Target, barstar (barnase inhibitor) from Corynebacterium: MSVGRAYVAFDLDQVPHGDIQDFLHWFDLAAEFDDDSGTTTPELTRWYEALRAQYQPTPGWDGTKYFVARDFVWARISDAAAEDTARQLARELGVGFYITGDSTIKVELPDGTVIA

Starting binder, a nanobody: QVQLVESGGGLVQPGGSLRLSCAASGFNFDFFDMNWVRQPPGKGLEWVSDISSFGDSTTYADSVEGRFTIIRDNDKKMVYLQMTSLKTEDTAVYYCARGTASGLFVGTLEGLSYEGQGTQVTVSS

Computed backbone of the complex, before any changes:
Amino acid sequence: MSVGRAYVAFDLDQVPHGDIQDFLHWFDLAAEFDDDSGTTTPELTRWYEALRAQYQPTPGWDGTKYFVARDFVWARISDAAAEDTARQLARELGVGFYITGDSTIKVELPDGTVIA
Amino acid sequence: QVQLVESGGGLVQPGGSLRLSCAASGFNFDFFDMNWVRQPPGKGLEWVSDISSFGDSTTYADSVEGRFTIIRDNDKKMVYLQMTSLKTEDTAVYYCARGTASGLFVGTLEGLSYEGQGTQVTVSS
Repeated sequence: MSVGRAYVAFDLDQVPHGDIQDFLHWFDLAAEFDDDSGTTTPELTRWYEALRAQYQPTPGWDGTKYFVARDFVWARISDAAAEDTARQLARELGVGFYITGDSTIKVELPDGTVIA
Repeated sequence: QVQLVESGGGLVQPGGSLRLSCAASGFNFDFFDMNWVRQPPGKGLEWVSDISSFGDSTTYADSVEGRFTIIRDNDKKMVYLQMTSLKTEDTAVYYCARGTASGLFVGTLEGLSYEGQGTQVTVSS
């Protein structure tokens, strides 16, 4: 059960990812100002729809919940098995991958590069 | 517009207990670490406690650890501070503060955003 985790997939063209501090600064601003519009890039839409089909939203503070913004998708998924699925899917779809709430702060790029 | 509204303060005797509440609105509450800070009379702000965005990790200033508990309810967009074994040095205005979504600056005043007027806690005989 992935309590305290959210998986973030993000668009490599629009999101700074060459330096971990630039990424984290961007993420704080995006978390504050972006809207859950439900509209994003085609690749992020596929990531979101694939995860949602397998891990449907559930109520409660510890439930599965999605936030779909223009340049990223944020997914809190109760089932801890979802982490490997979300990571692999981000890699296959060519989007960046980040886990909030993890003691290890890093971004994983689809080519296997880790930014830390 | 971001709003943080603190309540639950009051006058208590040493050794007493009190629960503070913070109602949050106007931002994506689930994304952010939330904090309590306090301002003792005639002093600057002092960080008290942090709770991670999902509520599974908490940190406390040494002066309050073991006596205070930070709690959040993401469905209701509420943060609480349960205070026990209160001491005269806990007298302060208590503020709820929004932290970061990234987890930077945990345990410090840096990166905190304040919107409320605070709630007064007075511990005296």

The site spans a target helix bearing Leu24, Phe27, Asp28, Ala31 and Glu32, strands bearing Phe67, Phe72 and Trp74, and nearby loops. Both chains are numbered sequentially, without an antibody numbering scheme. All structures and changes in binding described here are a model's predictions, not measurements.

## Trial 1: positions 30 and 54

Mutating binder Asp30 to Arg and Phe54 to Trp is predicted to be deleterious. In the parent sequence, the best design so far, Asp30 forms a salt bridge with target Lys65, and Phe54 lies against target Gly4, Arg5, Ala6, Trp74 and Arg76. The variant cannot be placed reliably, so charge repulsion and crowding are only possible explanations.

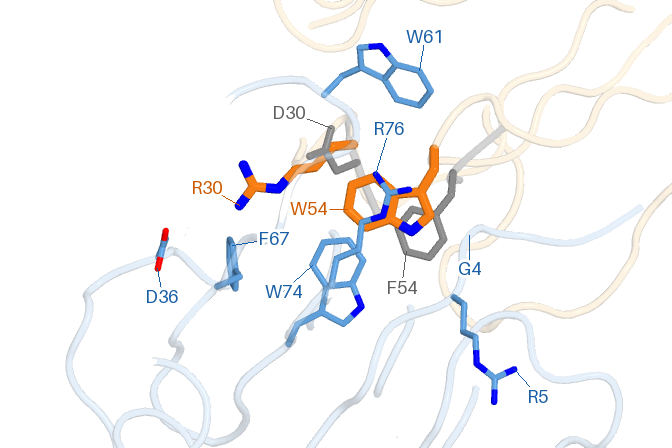
Asp30 to Arg and Phe54 to Trp, with old side chains gray, new ones orange, and target residues including Arg5, Phe67 and Trp74 blue. Throughout, dashed lines are the polar contacts of just the one model drawn; the discussion ignores those that don't recur across predictions.

## Trial 2: positions 32 and 98

With Phe32 to Met and Arg98 to Met, predicted affinity falls. Both methionines touch target Glu32, but position 98 loses its salt bridge to that residue, and position 32 no longer reaches target Ala31. Neutral packing probably makes a poor substitute for a complementary charge.

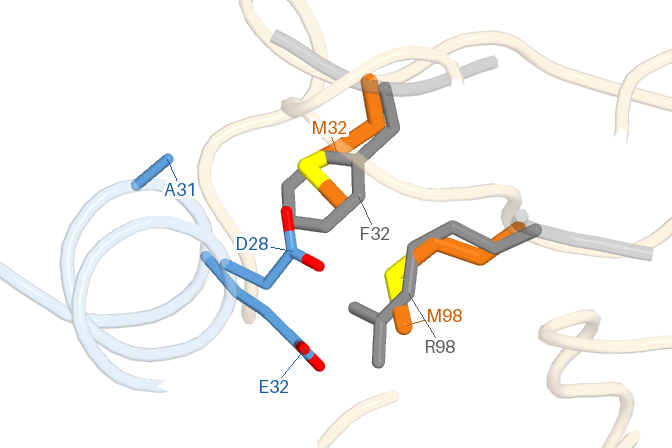
Phe32 to Met and Arg98 to Met beside target Asp28, Ala31 and Glu32.

## Trial 3: positions 31 and 54

The pair Phe31 to Leu and Phe54 to Ile is predicted to be beneficial. Leucine retains the contacts with the hydrophobic patch of target Ala31, Phe67, Phe72 and Trp74, while isoleucine gives up only target Ala6. Smaller side chains may fit more easily, although no new contact explains the gain. Both mutations enter the parent sequence.

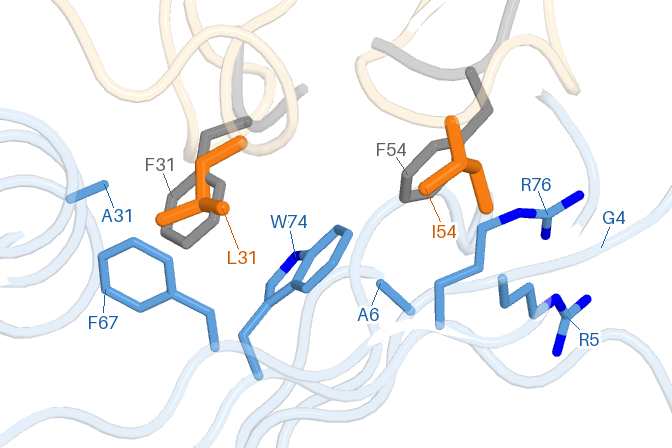
Phe31 to Leu and Phe54 to Ile near target Arg5, Ala31, Phe67 and Trp74.

## Trial 4: positions 54 and 56

Ile54 to Ala and Asp56 to Ser together raise predicted affinity. Alanine leaves target Trp74 and Arg76 and sits against target Gly4, Arg5 and Ala6. Position 56 shifts from the target's N-terminal residues to its Trp61, and binder Lys77 no longer lies close to the like charge of target Lys65. A better-seated loop and less repulsion could both contribute. Both mutations are carried forward.

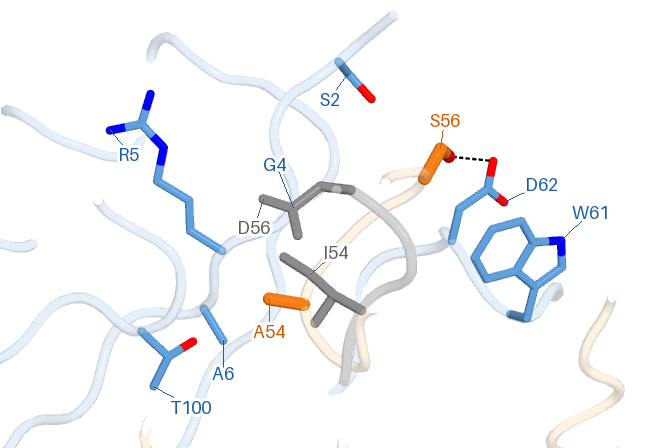
Ile54 to Ala and Asp56 to Ser near target Gly4, Arg5, Ala6 and Trp61.

## Trial 5: positions 32 and 101

Phe32 to Tyr with Ala101 to Trp is predicted to be strongly deleterious. In the parent sequence both positions meet the target helix, Phe32 at its Ala31 and Glu32, and Ala101 at its Phe27 and Asp28. No dependable complex emerges for the variant. An indole may be too large to replace a methyl group, though the tyrosine hydroxyl could also interfere.

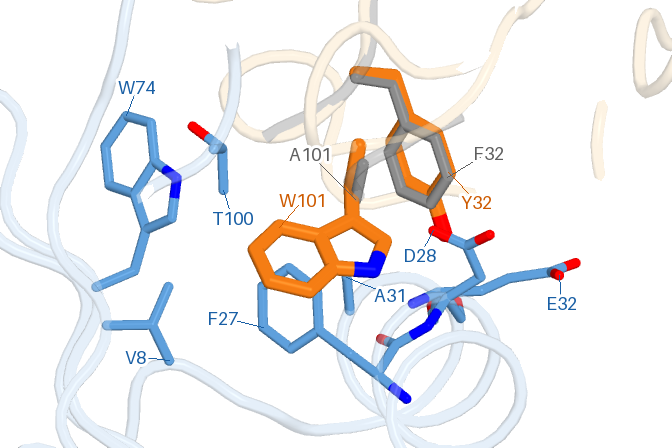
Phe32 to Tyr and Ala101 to Trp, overlaid on the parent's pose, near target Phe27, Asp28 and Glu32.

## Trial 6: positions 31 and 52

After Leu31 to Tyr and Ser52 to Thr, predicted affinity falls. Tyrosine keeps the hydrophobic contacts and hydrogen-bonds to target Asp34, and binder Asp30 gains a salt bridge to target Arg76. However, binder Asn28 loses its hydrogen bonds to the backbone of target Ala31 and Asp34, which may outweigh those gains. Position 52 only grazes the target in either form.

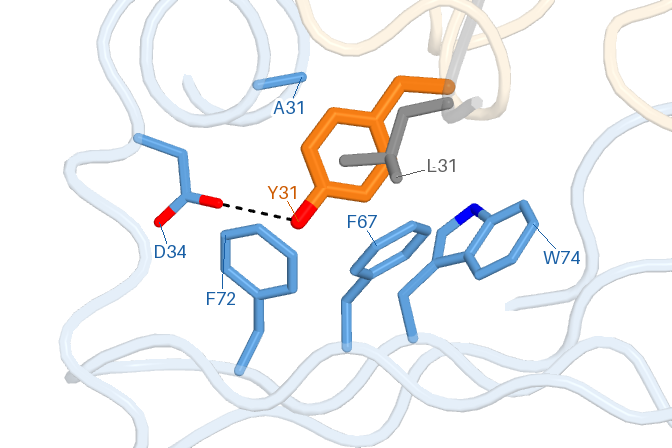
Leu31 to Tyr among target Ala31, Asp34, Phe67, Phe72 and Trp74.

## Trial 7: positions 98 and 101

Arg98 to Lys and Ala101 to Phe lower predicted affinity sharply. Lysine preserves the salt bridge to target Glu32, and phenylalanine reaches further than alanine, touching target Val8, Trp74 and Tyr98 among others. Yet neighbouring binder Ser102 loses its hydrogen bonds to target Asp28. The added packing plausibly comes at the cost of the loop's polar anchoring.

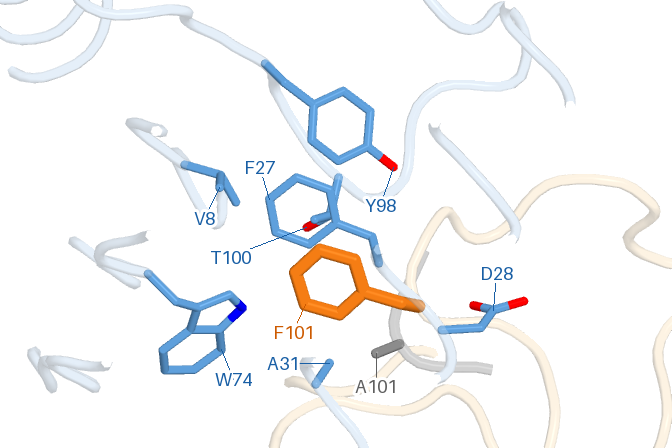
Ala101 to Phe among target Val8, Phe27, Asp28, Trp74 and Tyr98.

## Trial 8: positions 31 and 102

Combining Leu31 to Trp with Ser102 to Arg is predicted to be highly deleterious. Leu31 occupies the hydrophobic patch in the parent sequence, while Ser102 hydrogen-bonds to target Asp28 and Tyr98. Both replacements are much larger and may not fit, but the variant's binding geometry is too uncertain to show a cause.

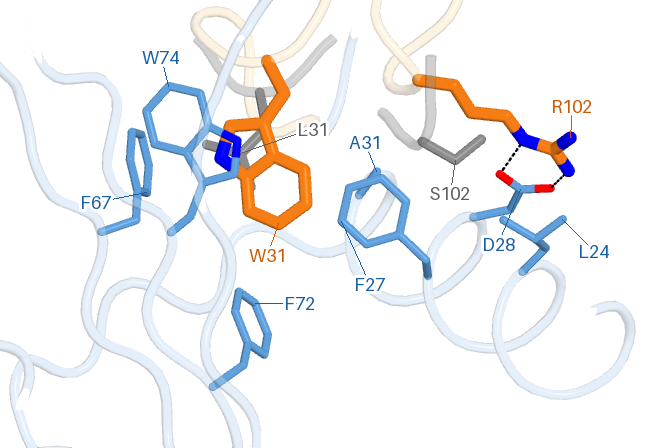
Leu31 to Trp and Ser102 to Arg near target Leu24, Asp28, Phe67 and Trp74.

## Trial 9: positions 30 and 57

When Asp30 to Lys accompanies Ser57 to His, predicted affinity drops. Lysine trades the salt bridge with target Lys65 for one with target Asp36, and also contacts target Tyr66 and Phe67. Position 57 loses its marginal contact with the target's N terminus. The original charge pair may be better placed, although the contacts do not settle this.

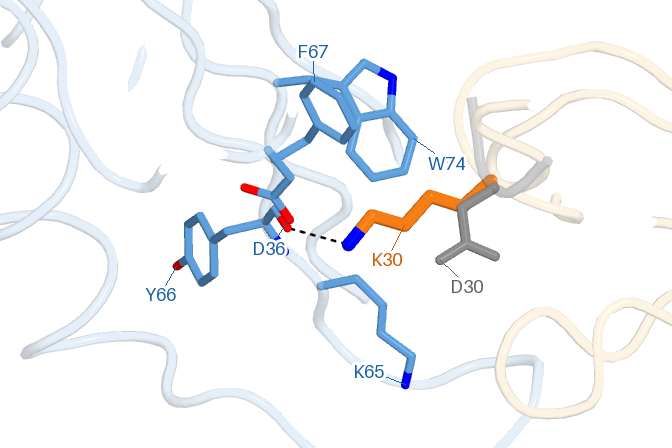
Asp30 to Lys near target Asp36, Lys65, Tyr66 and Phe67.

## Trial 10: positions 31 and 51

Leu31 to Tyr, now with Ile51 to Val, is predicted to be deleterious. The shorter valine loses contact with target Trp61. As in trial 6, binder Asn28 loses its hydrogen bonds to the target backbone. Because this recurs with a different partner mutation, tyrosine is the likely source of the disturbance.

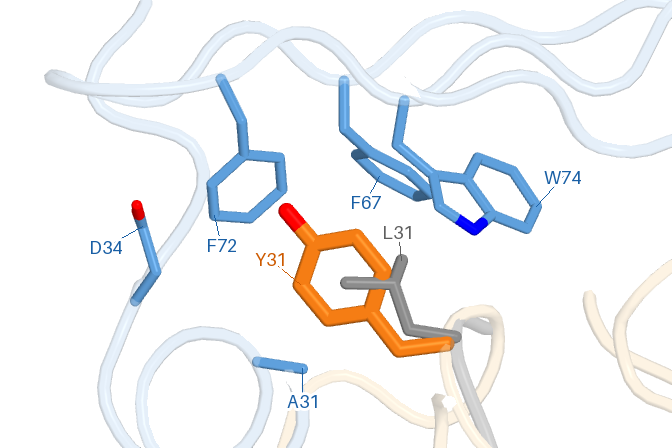
Leu31 to Tyr beside target Ala31, Asp34, Phe67, Phe72 and Trp74.

## Trial 11: positions 98 and 101

With Arg98 to His and Ala101 to Met, predicted affinity falls steeply. The model finds no convincing arrangement for this complex. Histidine, shorter than arginine and mostly neutral, is unlikely to sustain the salt bridge to target Glu32, and methionine may crowd the space beside target Phe27.

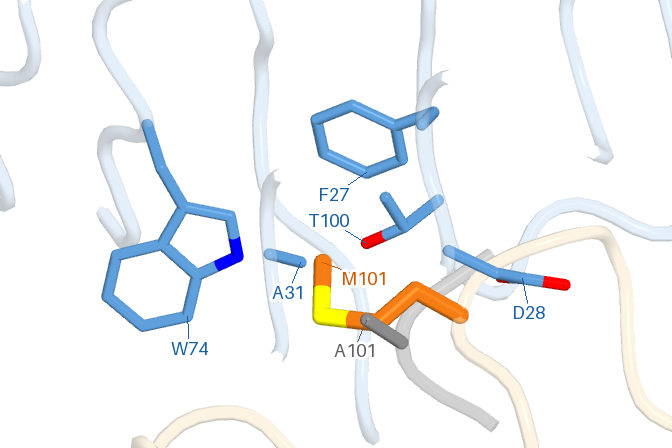
Ala101 to Met near target Phe27, Asp28, Ala31 and Trp74.

## Trial 12: positions 32 and 52

The mutations Phe32 to Glu and Ser52 to Pro are predicted to be severely deleterious. With no trustworthy pose, the explanation rests on chemistry. Glutamate puts a negative charge where a ring lay against target Ala31 and Glu32, and proline may distort the binder loop near target Gly4 and Trp61.

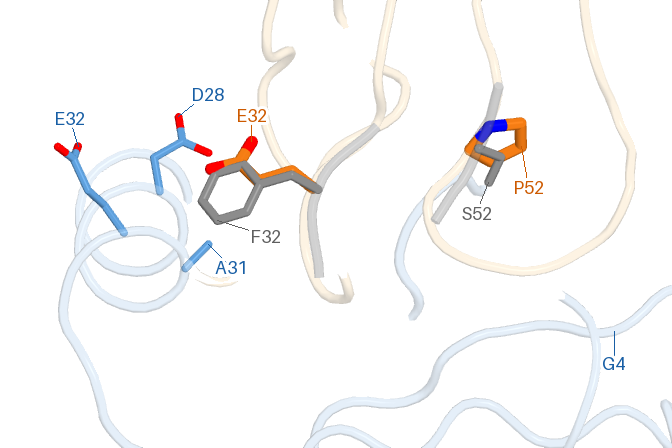
Phe32 to Glu and Ser52 to Pro with target Gly4, Asp28, Ala31 and Glu32.

## Trial 13: positions 53 and 56

Ser53 to Glu and Ser56 to Asp reduce predicted affinity. Glutamate touches target Gly4 and Trp74, but the backbone hydrogen bond from position 53 to target Arg76 disappears. Aspartate merely brushes target Trp61, against which serine rested. Neither carboxylate gains a salt bridge, so any cost of shedding water probably goes unrepaid.

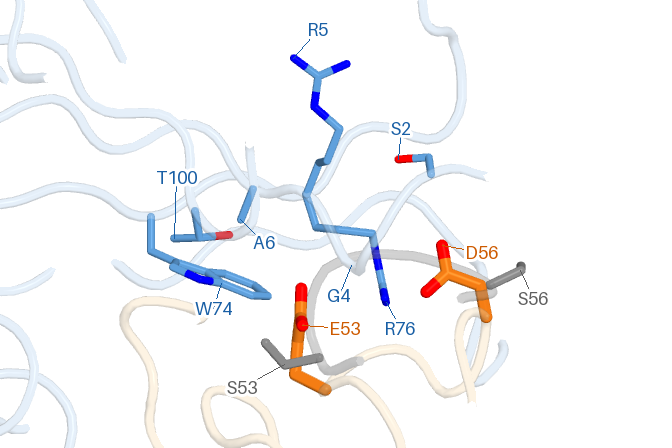
Ser53 to Glu and Ser56 to Asp near target Gly4, Trp74 and Arg76.

## Trial 14: positions 51 and 102

With Ile51 to Phe and Ser102 to His, predicted affinity rises. Phenylalanine maintains the contact with target Trp61, now between aromatic side chains. Histidine preserves serine's hydrogen bonds to target Asp28 and Tyr98 while adding packing against both and against target Leu24. Gaining surface without sacrificing polar bonds may explain the result, though either mutation could contribute. Both join the parent sequence.

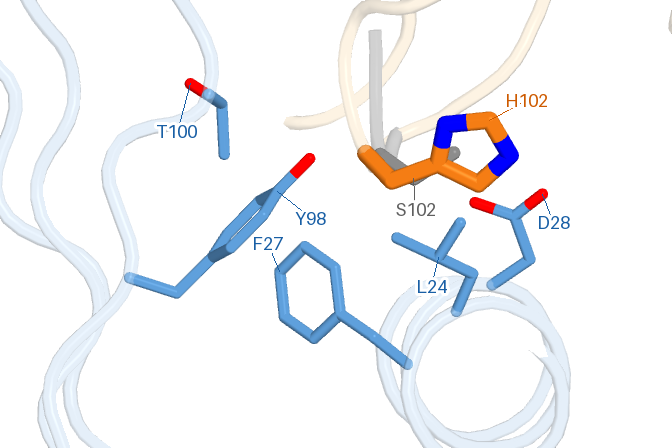
Ser102 to His among target Leu24, Phe27, Asp28 and Tyr98.

## Trial 15: positions 56 and 102

Ser56 to Phe with His102 to Leu is predicted to be deleterious. Phenylalanine settles against target Trp61, and leucine against target Leu24, Phe27 and Asp28. However, position 102 no longer hydrogen-bonds to that aspartate, and binder Leu31 loses target Phe72. Hydrophobic contact seems unable to replace a donor for the carboxylate, and the parent sequence is retained.

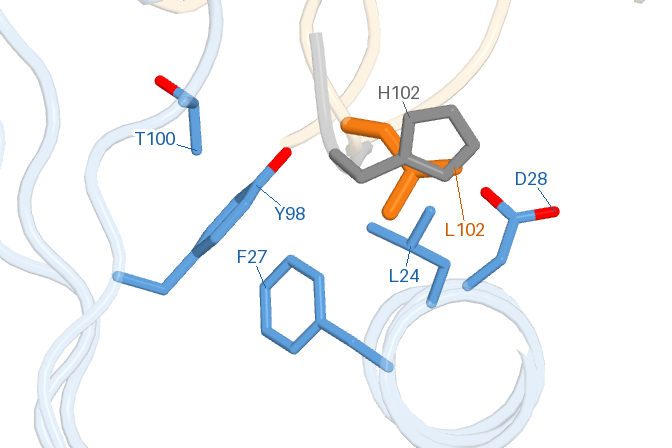
His102 to Leu among target Leu24, Phe27, Asp28 and Tyr98.

## The resulting interface

The best design overall comes from trial 14: QVQLVESGGGLVQPGGSLRLSCAASGFNFDLFDMNWVRQPPGKGLEWVSDFSSAGSSTTYADSVEGRFTIIRDNDKKMVYLQMTSLKTEDTAVYYCARGTAHGLFVGTLEGLSYEGQGTQVTVSS

It carries Phe31 to Leu, Ile51 to Phe, Phe54 to Ala, Asp56 to Ser and Ser102 to His. Its predicted affinity is far above that of the starting nanobody, and its interface is modelled with confidence.

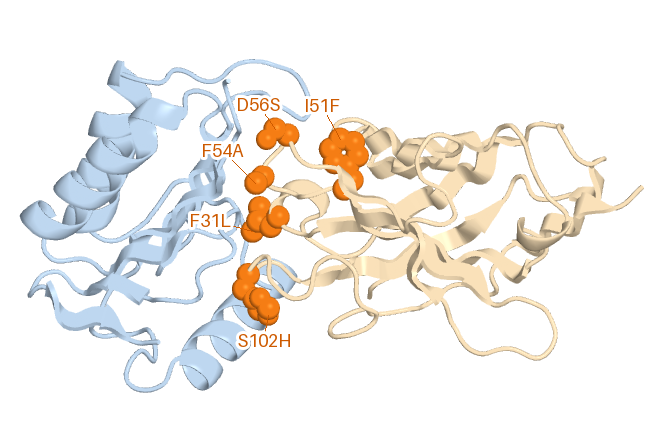
The final complex, with the target pale blue, the binder pale orange and side chains that differ from the start as orange spheres.

## What the target asks of a binder

Because the mutations come in pairs, preferences at single positions remain inferences. Along the target helix, the predictions favor binder Arg98 paired with target Glu32, Phe32 resting on target Ala31 and Glu32, and a small Ala101. Position 102 suits a side chain such as histidine that both packs and hydrogen-bonds to target Asp28, while binder Leu104 covers target Leu24 and Ile105.

Elsewhere, they favor leucine at binder position 31 on the hydrophobic patch, flanked by Asn28 bonding to the target backbone and Asp30 pairing with target Lys65. A large hydrophobic residue at 51 suits target Trp61, and small, uncharged residues suit 53, 54 and 56.

The predictions disfavor bulk at 101, tyrosine or tryptophan at 31, positive charge at 30, and acids at 32, 53 or 56. Extra packing is expected to help little when it costs the hydrogen bonds to target Asp28 or to the backbone of target Ala31 and Asp34.